Scientist: The target is a DUF2147 domain-containing protein from Bacteria candidate phyla.

Target sequence: MLLGTAILFLSFPAGAKSNSPAGSWKTIDDKTGEPKGVVEIWEEKGVLYGKIIETVEKPKDGKPKICDKCEGALKNAPILGLRIIWNLKKDGSEWNGGWILDPDNGKIYRAKMSLLNDGSELEVRGYIGFSFIGRSQVWKRVE

Starting minibinder: QEEEEIDNVTLEEMKEELEEWFKEYRDVEEMLEENEDDEVTVEILEQMLKQLQKDFVVMLQRIREKIRRLQQ

Folding the sequences together gives this model.
């Protein structure tokens, strides 16, 4: 009954500078540069995970947006709440060794992340094979 | 653009990324064992293994091309 009490009392200012990708991040559409949503990144025992917590596009006809290109258990999963980042671990100045799901095409890419601008921005790189074969985005921390 | 990028990367750097690949592959295998009772997690991890296997093929192709360019 009082399950969230301790968690609810531990609020931190949004947009505070940090040495970790943990937190909430405004994402962009690679092709248009326009806002796409918000991803929450959290840490469990030194490992980072992330999920979509907001989308700019609203549900059509009362139906939530879904990952219709995802495979298996994620097929047709709602985009809101979809876990898209797994297994990132700190390795020097970056976080790597994990992967990211692109809900637009349902594909999983290996991922690396680096903090920019004193932790207010996050460079997210998804790639296939070697890290130089890929694309980067810069996400902005929710203030 | 890819050909220019492969000329700017060393074989040593490619070897280091291969070592990261093997570590990632082992990590996913361990996660599969730890989560064998969670069907959703198992399916996600199996998709990641499949992607890692595809990545490995790409990595080998690029190493072969790098070696070929160094022999010219």
């Amino acid at each position: 009954m009082l399950l969230g009490t301790a968690i609810l009392f531990l609020s931190f200012p949004a947009g505070a500078k940090s040495n970790s990708p943990a937190g909430s991040w405004k994402t962009i559409d690679d092709k248009t540069g326009e806002p796409k949503g918000v991803v929450e990144i959290w840490e469990e025992k030194g490992v980072l995970y992330g999920k979509i917590i907001e989308t700019v596009e609203k549900p059509k006809d009362g139906k939530p947006k879904i990952c219709d290109k995802c495979e298996g258990a994620l097929k047709n999963a709602p985009i809101l709440g979809l876990r898209i980042i797994w297994n990132l671990k700190k390795d020097g100045s970056e976080w790597n060794g994990g992967w990211i799901l692109d809900p637009d095409n349902g594909k999983i890419y290996r991922a690396k992340m680096s903090l920019l601008n004193d932790g207010s921005e996050l460079e997210v790189r998804g790639y296939i094979g070697f890290s130089f074969i890929g694309r980067s985005q810069v996400w902005k921390r929710v203030e | 653009q890819e050909e220019e990028e492969i000329d700017n990367v060393t074989l040593e750097e490619m070897k280091e990324e291969l070592e990261e690949w093997f570590k990632e592959y082992r990590d996913v295998e361990e996660m599969l064992e730890e989560n064998e009772d969670d069907e959703v997690t198992v399916e996600i991890l199996e998709q990641m293994l499949k992607q890692l296997q595809k990545d490995f093929v790409v990595m080998l192709q690029r190493i072969r091309e790098k070696i070929r360019r160094l022999q010219q």

The structures and outcomes we discuss are computed predictions, unverified by measurement.

In the first round, is Q to A at binder position 47 tolerated without loss of affinity?

Colleague: No, predicted affinity falls sharply, so the starting design remains the baseline. Q47, on helix 3, hydrogen-bonds to the backbone of target E71. Alanine still touches that residue but cannot make the bond. The binder also shifts, and its E17 loses hydrogen bonding to target S131, so the glutamine may help hold the pose.

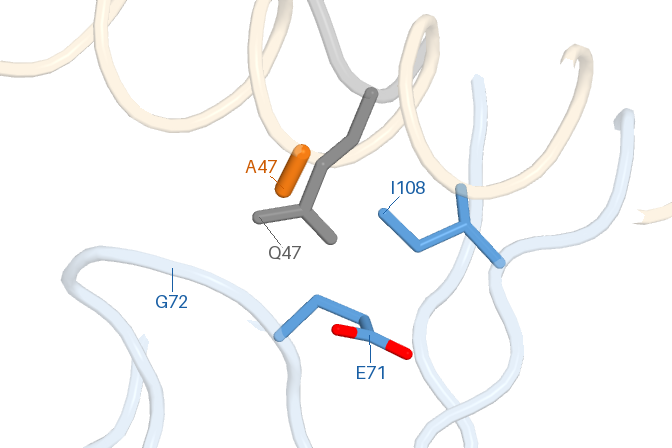
Q to A at position 47 near target E71, G72 and I108, with the old side chain gray, the new one orange and target residues blue. These views use one predicted model apiece and draw its polar contacts as dashes; the description keeps to bonds found in a majority of the models.

Scientist: Is L to M at position 18 likely to gain or lose affinity?

Colleague: Likely neither, and the baseline stays. On helix 2, leucine has no steady target contact, whereas methionine reaches target F130, apparently to little effect.

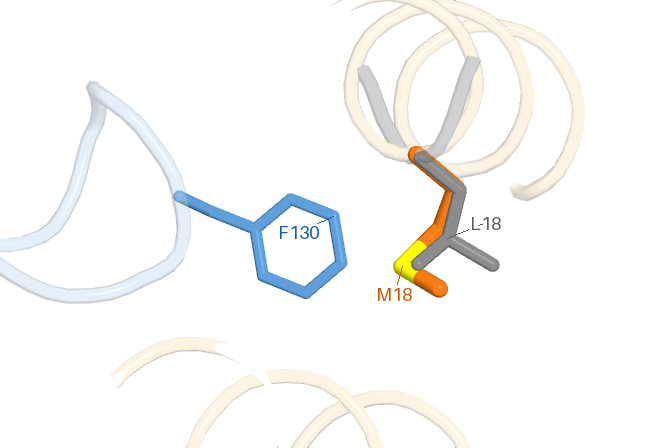
L to M at position 18 beside target F130.

Scientist: How's binding affected by I to Q at position 44?

Colleague: It isn't, really, in the model, so isoleucine stays. From helix 3 it rests against target L74 and W86. Polar glutamine only grazes the tryptophan, and binder Q47 loses its bond to target E71. The contacts don't explain why those losses cost so little.

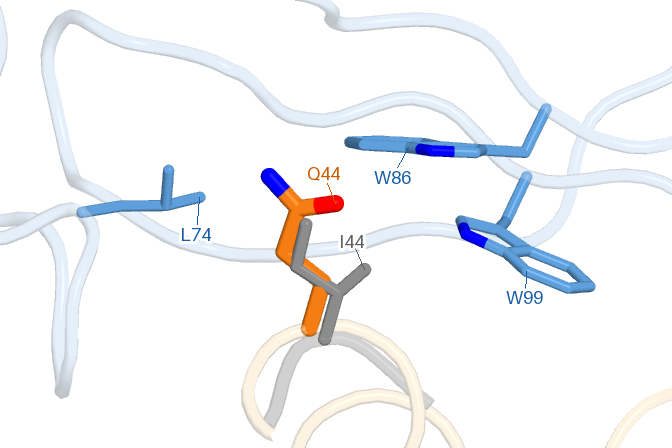
I to Q at position 44 near target L74, W86 and W99.

Scientist: Is R to Q at position 62 tolerated?

Colleague: Yes, and predicted affinity even improves, making this the baseline. On helix 3, glutamine keeps arginine's packing against target F130 and I133 and adds a hydrogen bond to the F130 backbone. A neutral side chain may suit this hydrophobic loop better. Elsewhere, binder E17 gains a salt bridge to target K112, while binder D55 loses its bond to the backbone of target G129.

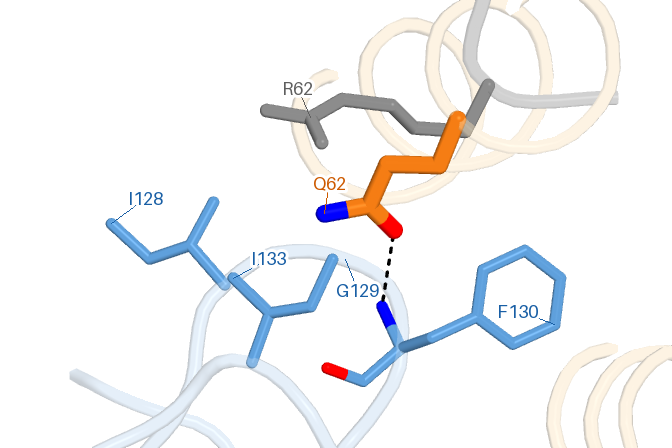
R to Q at position 62 near target I128, G129, F130 and I133.

Scientist: Would you expect E to L at position 17 to gain or lose affinity?

Colleague: It likely loses a great deal, so glutamate stays. E17, on helix 2, pairs with target K112 and hydrogen-bonds to both the backbone and side chain of target S131. Leucine lies against target F130 and F132, but that greasy contact apparently cannot replace the polar bonds.

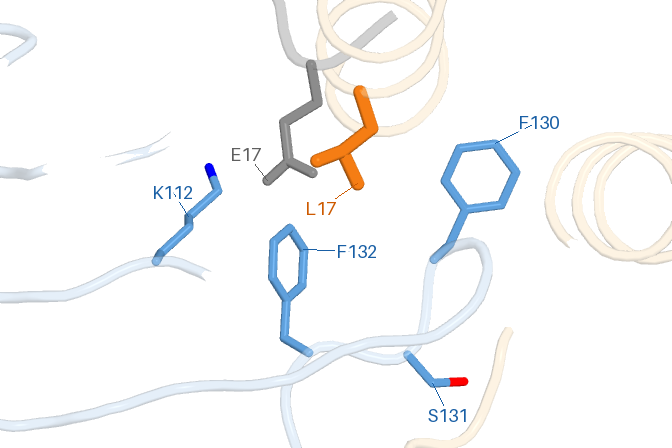
E to L at position 17 near target K112, F130, S131 and F132.

Scientist: What does L to W at position 52 do to binding?

Colleague: Little, by prediction, and the baseline stands. This helix 3 leucine touches target R110, and the larger ring also reaches target W99. Binder Q47 loses its bond to target E71, though, and the added bulk brings no net benefit.

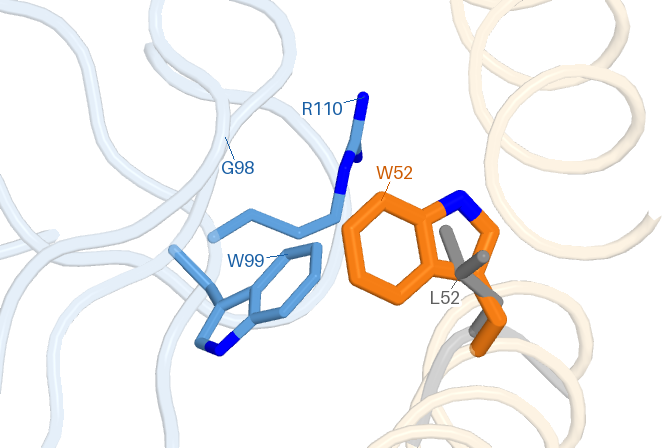
L to W at position 52 near target G98, W99 and R110.

Scientist: Does the present baseline tolerate L to M at position 18?

Colleague: Yes, with predicted affinity unchanged, and it isn't carried forward. Leucine now touches target F130 itself, so methionine just trades one hydrophobic contact for another.

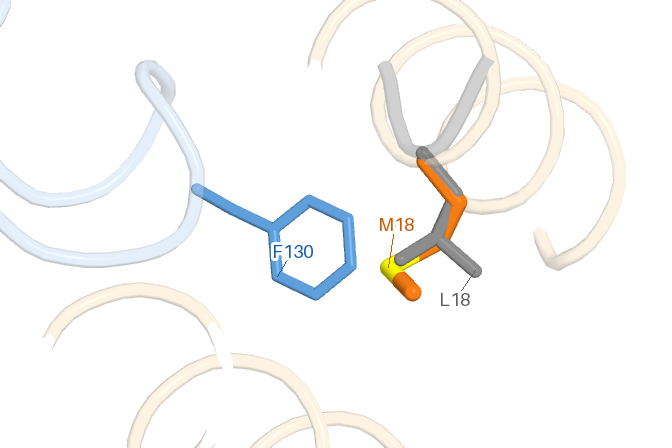
L to M at position 18 beside target F130.

Scientist: Assess E to R at position 24: a likely gain or loss?

Colleague: A likely loss of affinity, so it is dropped. Both side chains reach from helix 2 to target G97, but arginine replaces a salt bridge to target R110 with a like charge. Repulsion or extra length may be responsible. Binder E17 also loses its pairing with target K112.

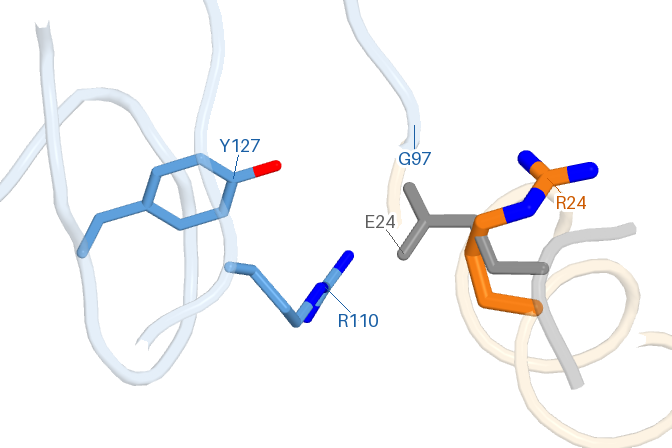
E to R at position 24 near target G97, R110 and Y127.

Scientist: How's binding affected by I to Y at position 44 with M to W at position 48?

Colleague: Negatively, the model predicts, and neither is kept. On helix 3, tyrosine retains contact with target W86 and adds L74, while tryptophan retains target W99 and adds G98. The rings may be too bulky for this aromatic surface, but their effects can't be separated.

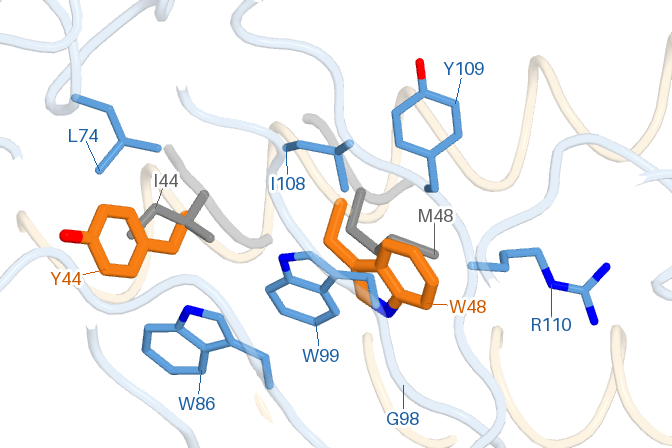
I to Y at position 44 and M to W at position 48 near target L74, W86, G98 and W99.

Scientist: Is E to D at position 43 tolerated without loss of affinity?

Colleague: Yes, computed affinity even rises, and this becomes the baseline. Aspartate, on helix 3, still touches target A73 and bonds to its backbone, and now also meets target G72. The charge is the same, so the shorter side chain probably fits this loop more snugly.

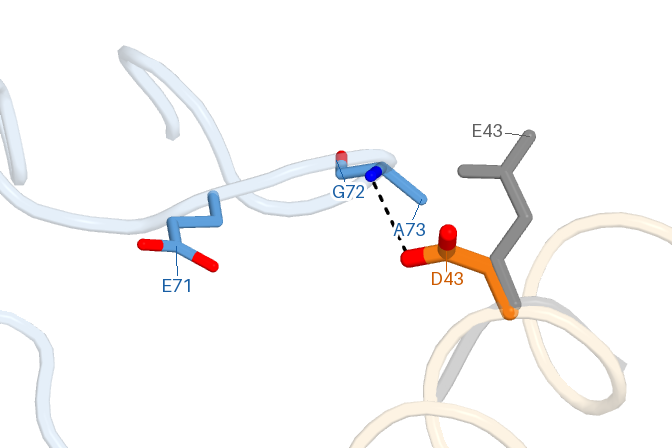
E to D at position 43 near target E71, G72 and A73.

Scientist: Is Q to A at position 61 likely to gain or lose affinity?

Colleague: Affinity probably holds, and so does the baseline. Neither residue makes steady target contact from this spot on helix 3.

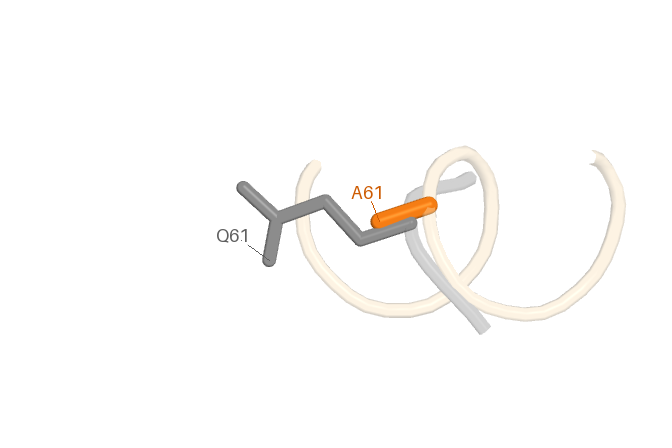
Q to A at position 61, with no target residue close enough to draw.

Scientist: How does binding respond to E to N at position 24 plus Q to Y at position 62?

Colleague: Positively, by prediction, and both enter the baseline. Asparagine stays against target G97 but gives up the salt bridge to target R110. Tyrosine gives up the backbone bond to target F130 but spreads across that residue, F132 and I133, plausibly a good setting for an aromatic ring. Binder Q51 and L52 also settle against target W99. Neither substitution can take the credit alone.

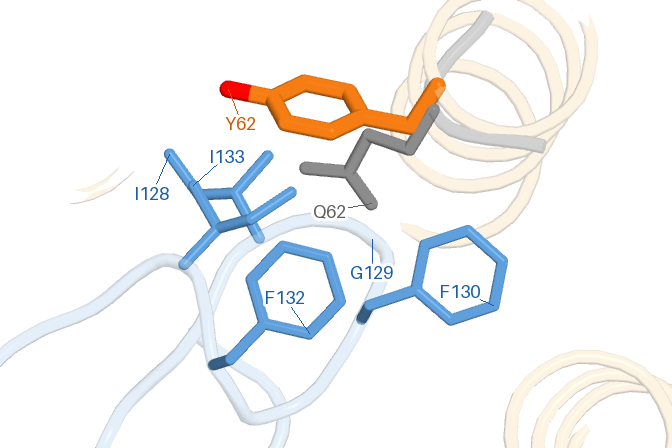
Q to Y at position 62 near target F130, F132 and I133.

Scientist: Are E to D at position 2 and N to F at position 24 tolerated together?

Colleague: No, modelled affinity is lost, and both are dropped. On helix 1, aspartate loses glutamate's faint contact with target F132 through G134. Phenylalanine extends beyond target G97 to G98, W99 and R110, while binder V28 comes off target W99. The ring may disturb neighboring packing, though this round doesn't isolate it.

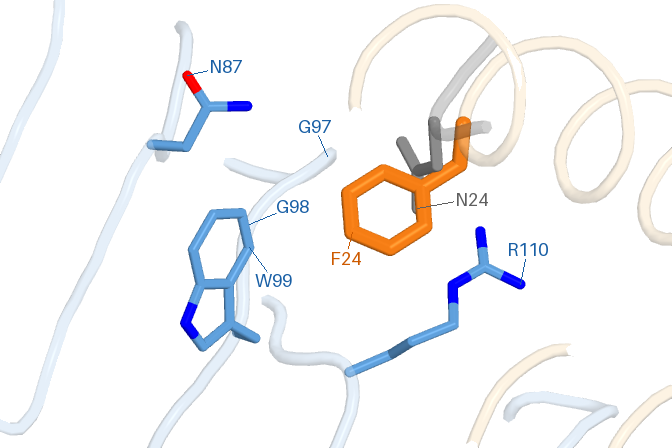
N to F at position 24 near target G97, G98, W99 and R110.

Scientist: Should we expect a gain or loss from L to M at position 52?

Colleague: A loss of affinity is expected, so leucine stays. Methionine keeps contact with target W99 and adds R110, but binder D55 loses its salt bridge to that arginine, and binder Q51 leaves the tryptophan. Those indirect changes may matter more than size, since tryptophan is tolerated here on an earlier baseline.

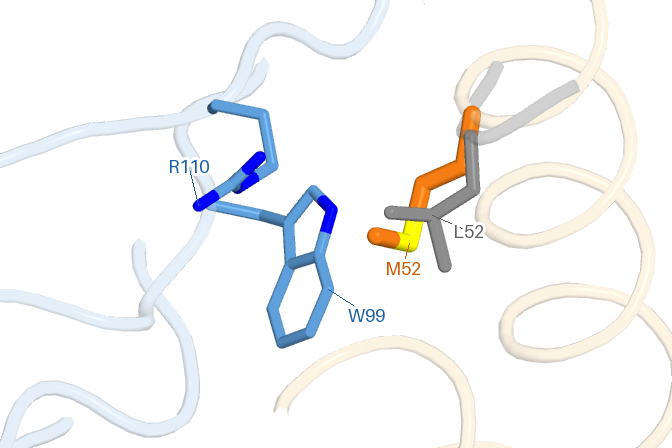
L to M at position 52 near target W99 and R110.

Scientist: How's binding affected by E to H at position 17?

Colleague: It is predicted to weaken, so the baseline stands. Histidine still touches target F130 and bonds to the side chain of target S131, but misses its backbone. A carboxylate seems better able to engage both.

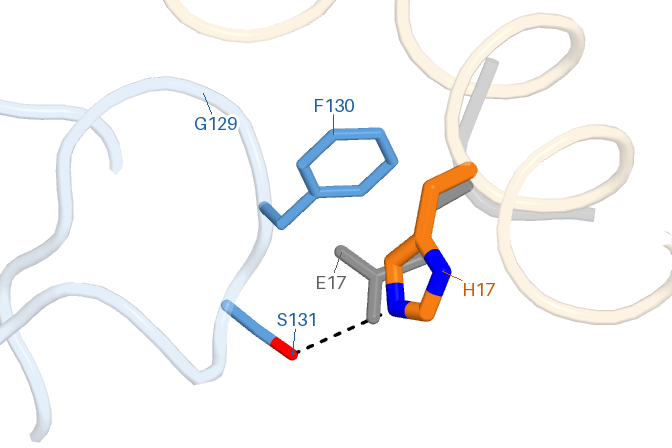
E to H at position 17 near target G129, F130 and S131.

Scientist: Is N to D at position 24 tolerated?

Colleague: Yes, with computed affinity unchanged, and asparagine stays. Aspartate trades contact with target G97 for a salt bridge to target R110, suggesting that either small polar residue serves.

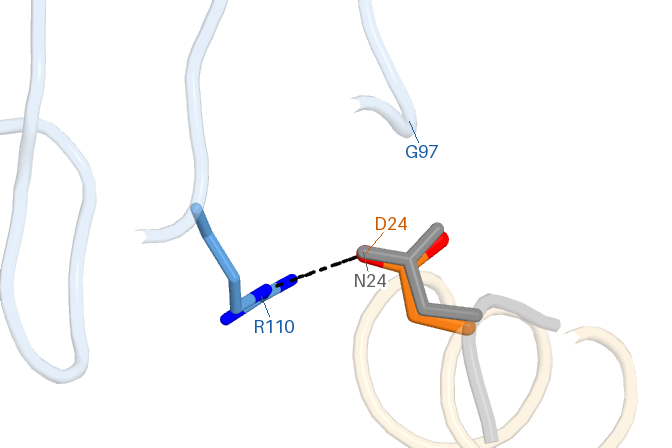
N to D at position 24 near target G97 and R110.

Scientist: Assess whether I to L at position 6 is likely to gain or lose affinity.

Colleague: Likely neither, and it isn't kept. These similar side chains both just brush target F132 from helix 1.

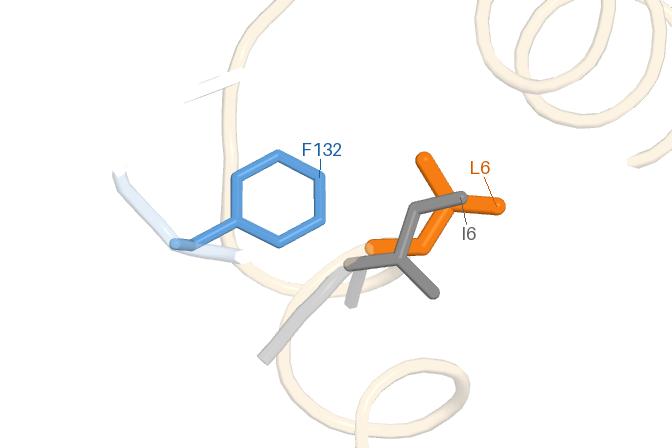
I to L at position 6 beside target F132.

Scientist: What happens to binding with V to R at position 9 and E to Y at position 17?

Colleague: It suffers badly in the prediction, and neither is kept. Valine, in a binder loop, lies against target F132, whereas arginine finds no steady partner. Tyrosine touches target F130 but loses all hydrogen bonding to target S131. That fits the other losses at position 17, although either substitution could contribute.

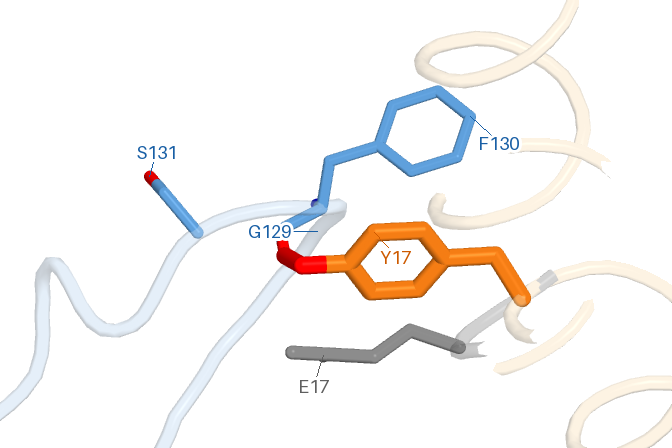
E to Y at position 17 near target G129, F130 and S131.

Scientist: Are E to K at position 36 and V to Y at position 40 tolerated?

Colleague: Yes, with predicted affinity about the same, so the baseline stays. Position 36, in a loop, has no steady target contact with either charge. On helix 3, tyrosine keeps valine's contact with target A73 and adds L74, without evident benefit.

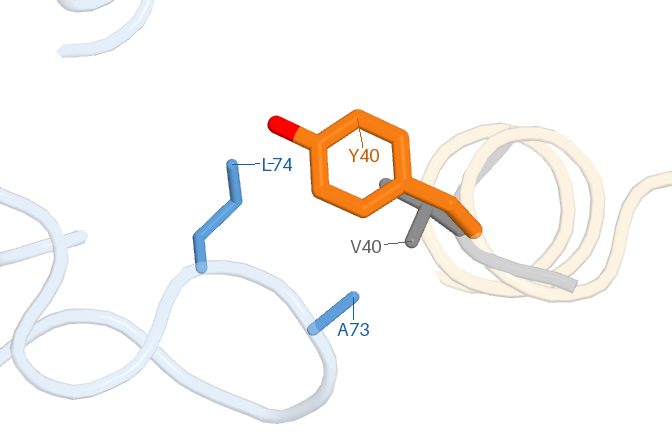
V to Y at position 40 near target A73 and L74.

Scientist: Which design is best overall?

Colleague: The one carrying E to N at position 24, E to D at position 43 and R to Y at position 62, by way of glutamine. It is predicted to bind far better than the start, with a confidently modelled interface.

Final sequence: QEEEEIDNVTLEEMKEELEEWFKNYRDVEEMLEENEDDEVTVDILEQMLKQLQKDFVVMLQYIREKIRRLQQ

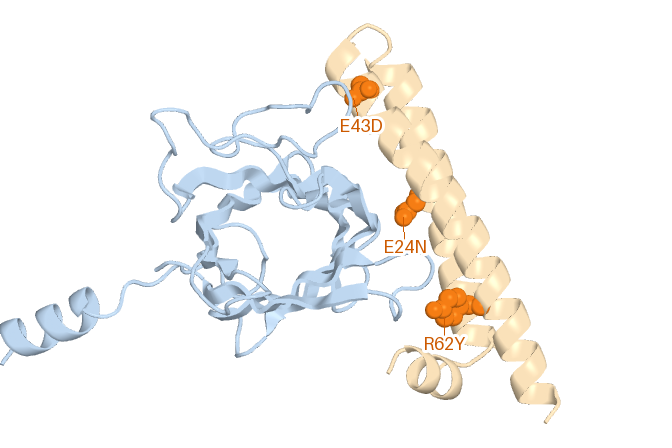
The final complex, with the target pale blue, the binder pale orange and side chains that differ from the start as orange spheres.

Scientist: What does this target want from a binder?

Colleague: The predictions favor hydrophobic cover for the target loop from I128 to I133, supplied by binder V9, M14, V58, M59, Y62 and I63, together with glutamate at 17 bonding to target S131. At 62, neutral glutamine is preferred to arginine, and tyrosine does better still when paired with N24.

Along the target loop from E71 to A73, they favor backbone hydrogen bonds from a short aspartate at binder position 43 and glutamine at 47. Binder V28, I44, M48 and L52 cover target W86 and W99 with moderately sized hydrophobic side chains, while binder D27 and D55 pair with target K89 and R110, respectively. Binder position 24 suits a small polar residue.

They disfavor replacing binder E17, trimming 47 to alanine, and putting arginine at 24 or methionine at 52. Larger rings near the target's tryptophans add contacts, but none of the variants carrying them improves predicted binding.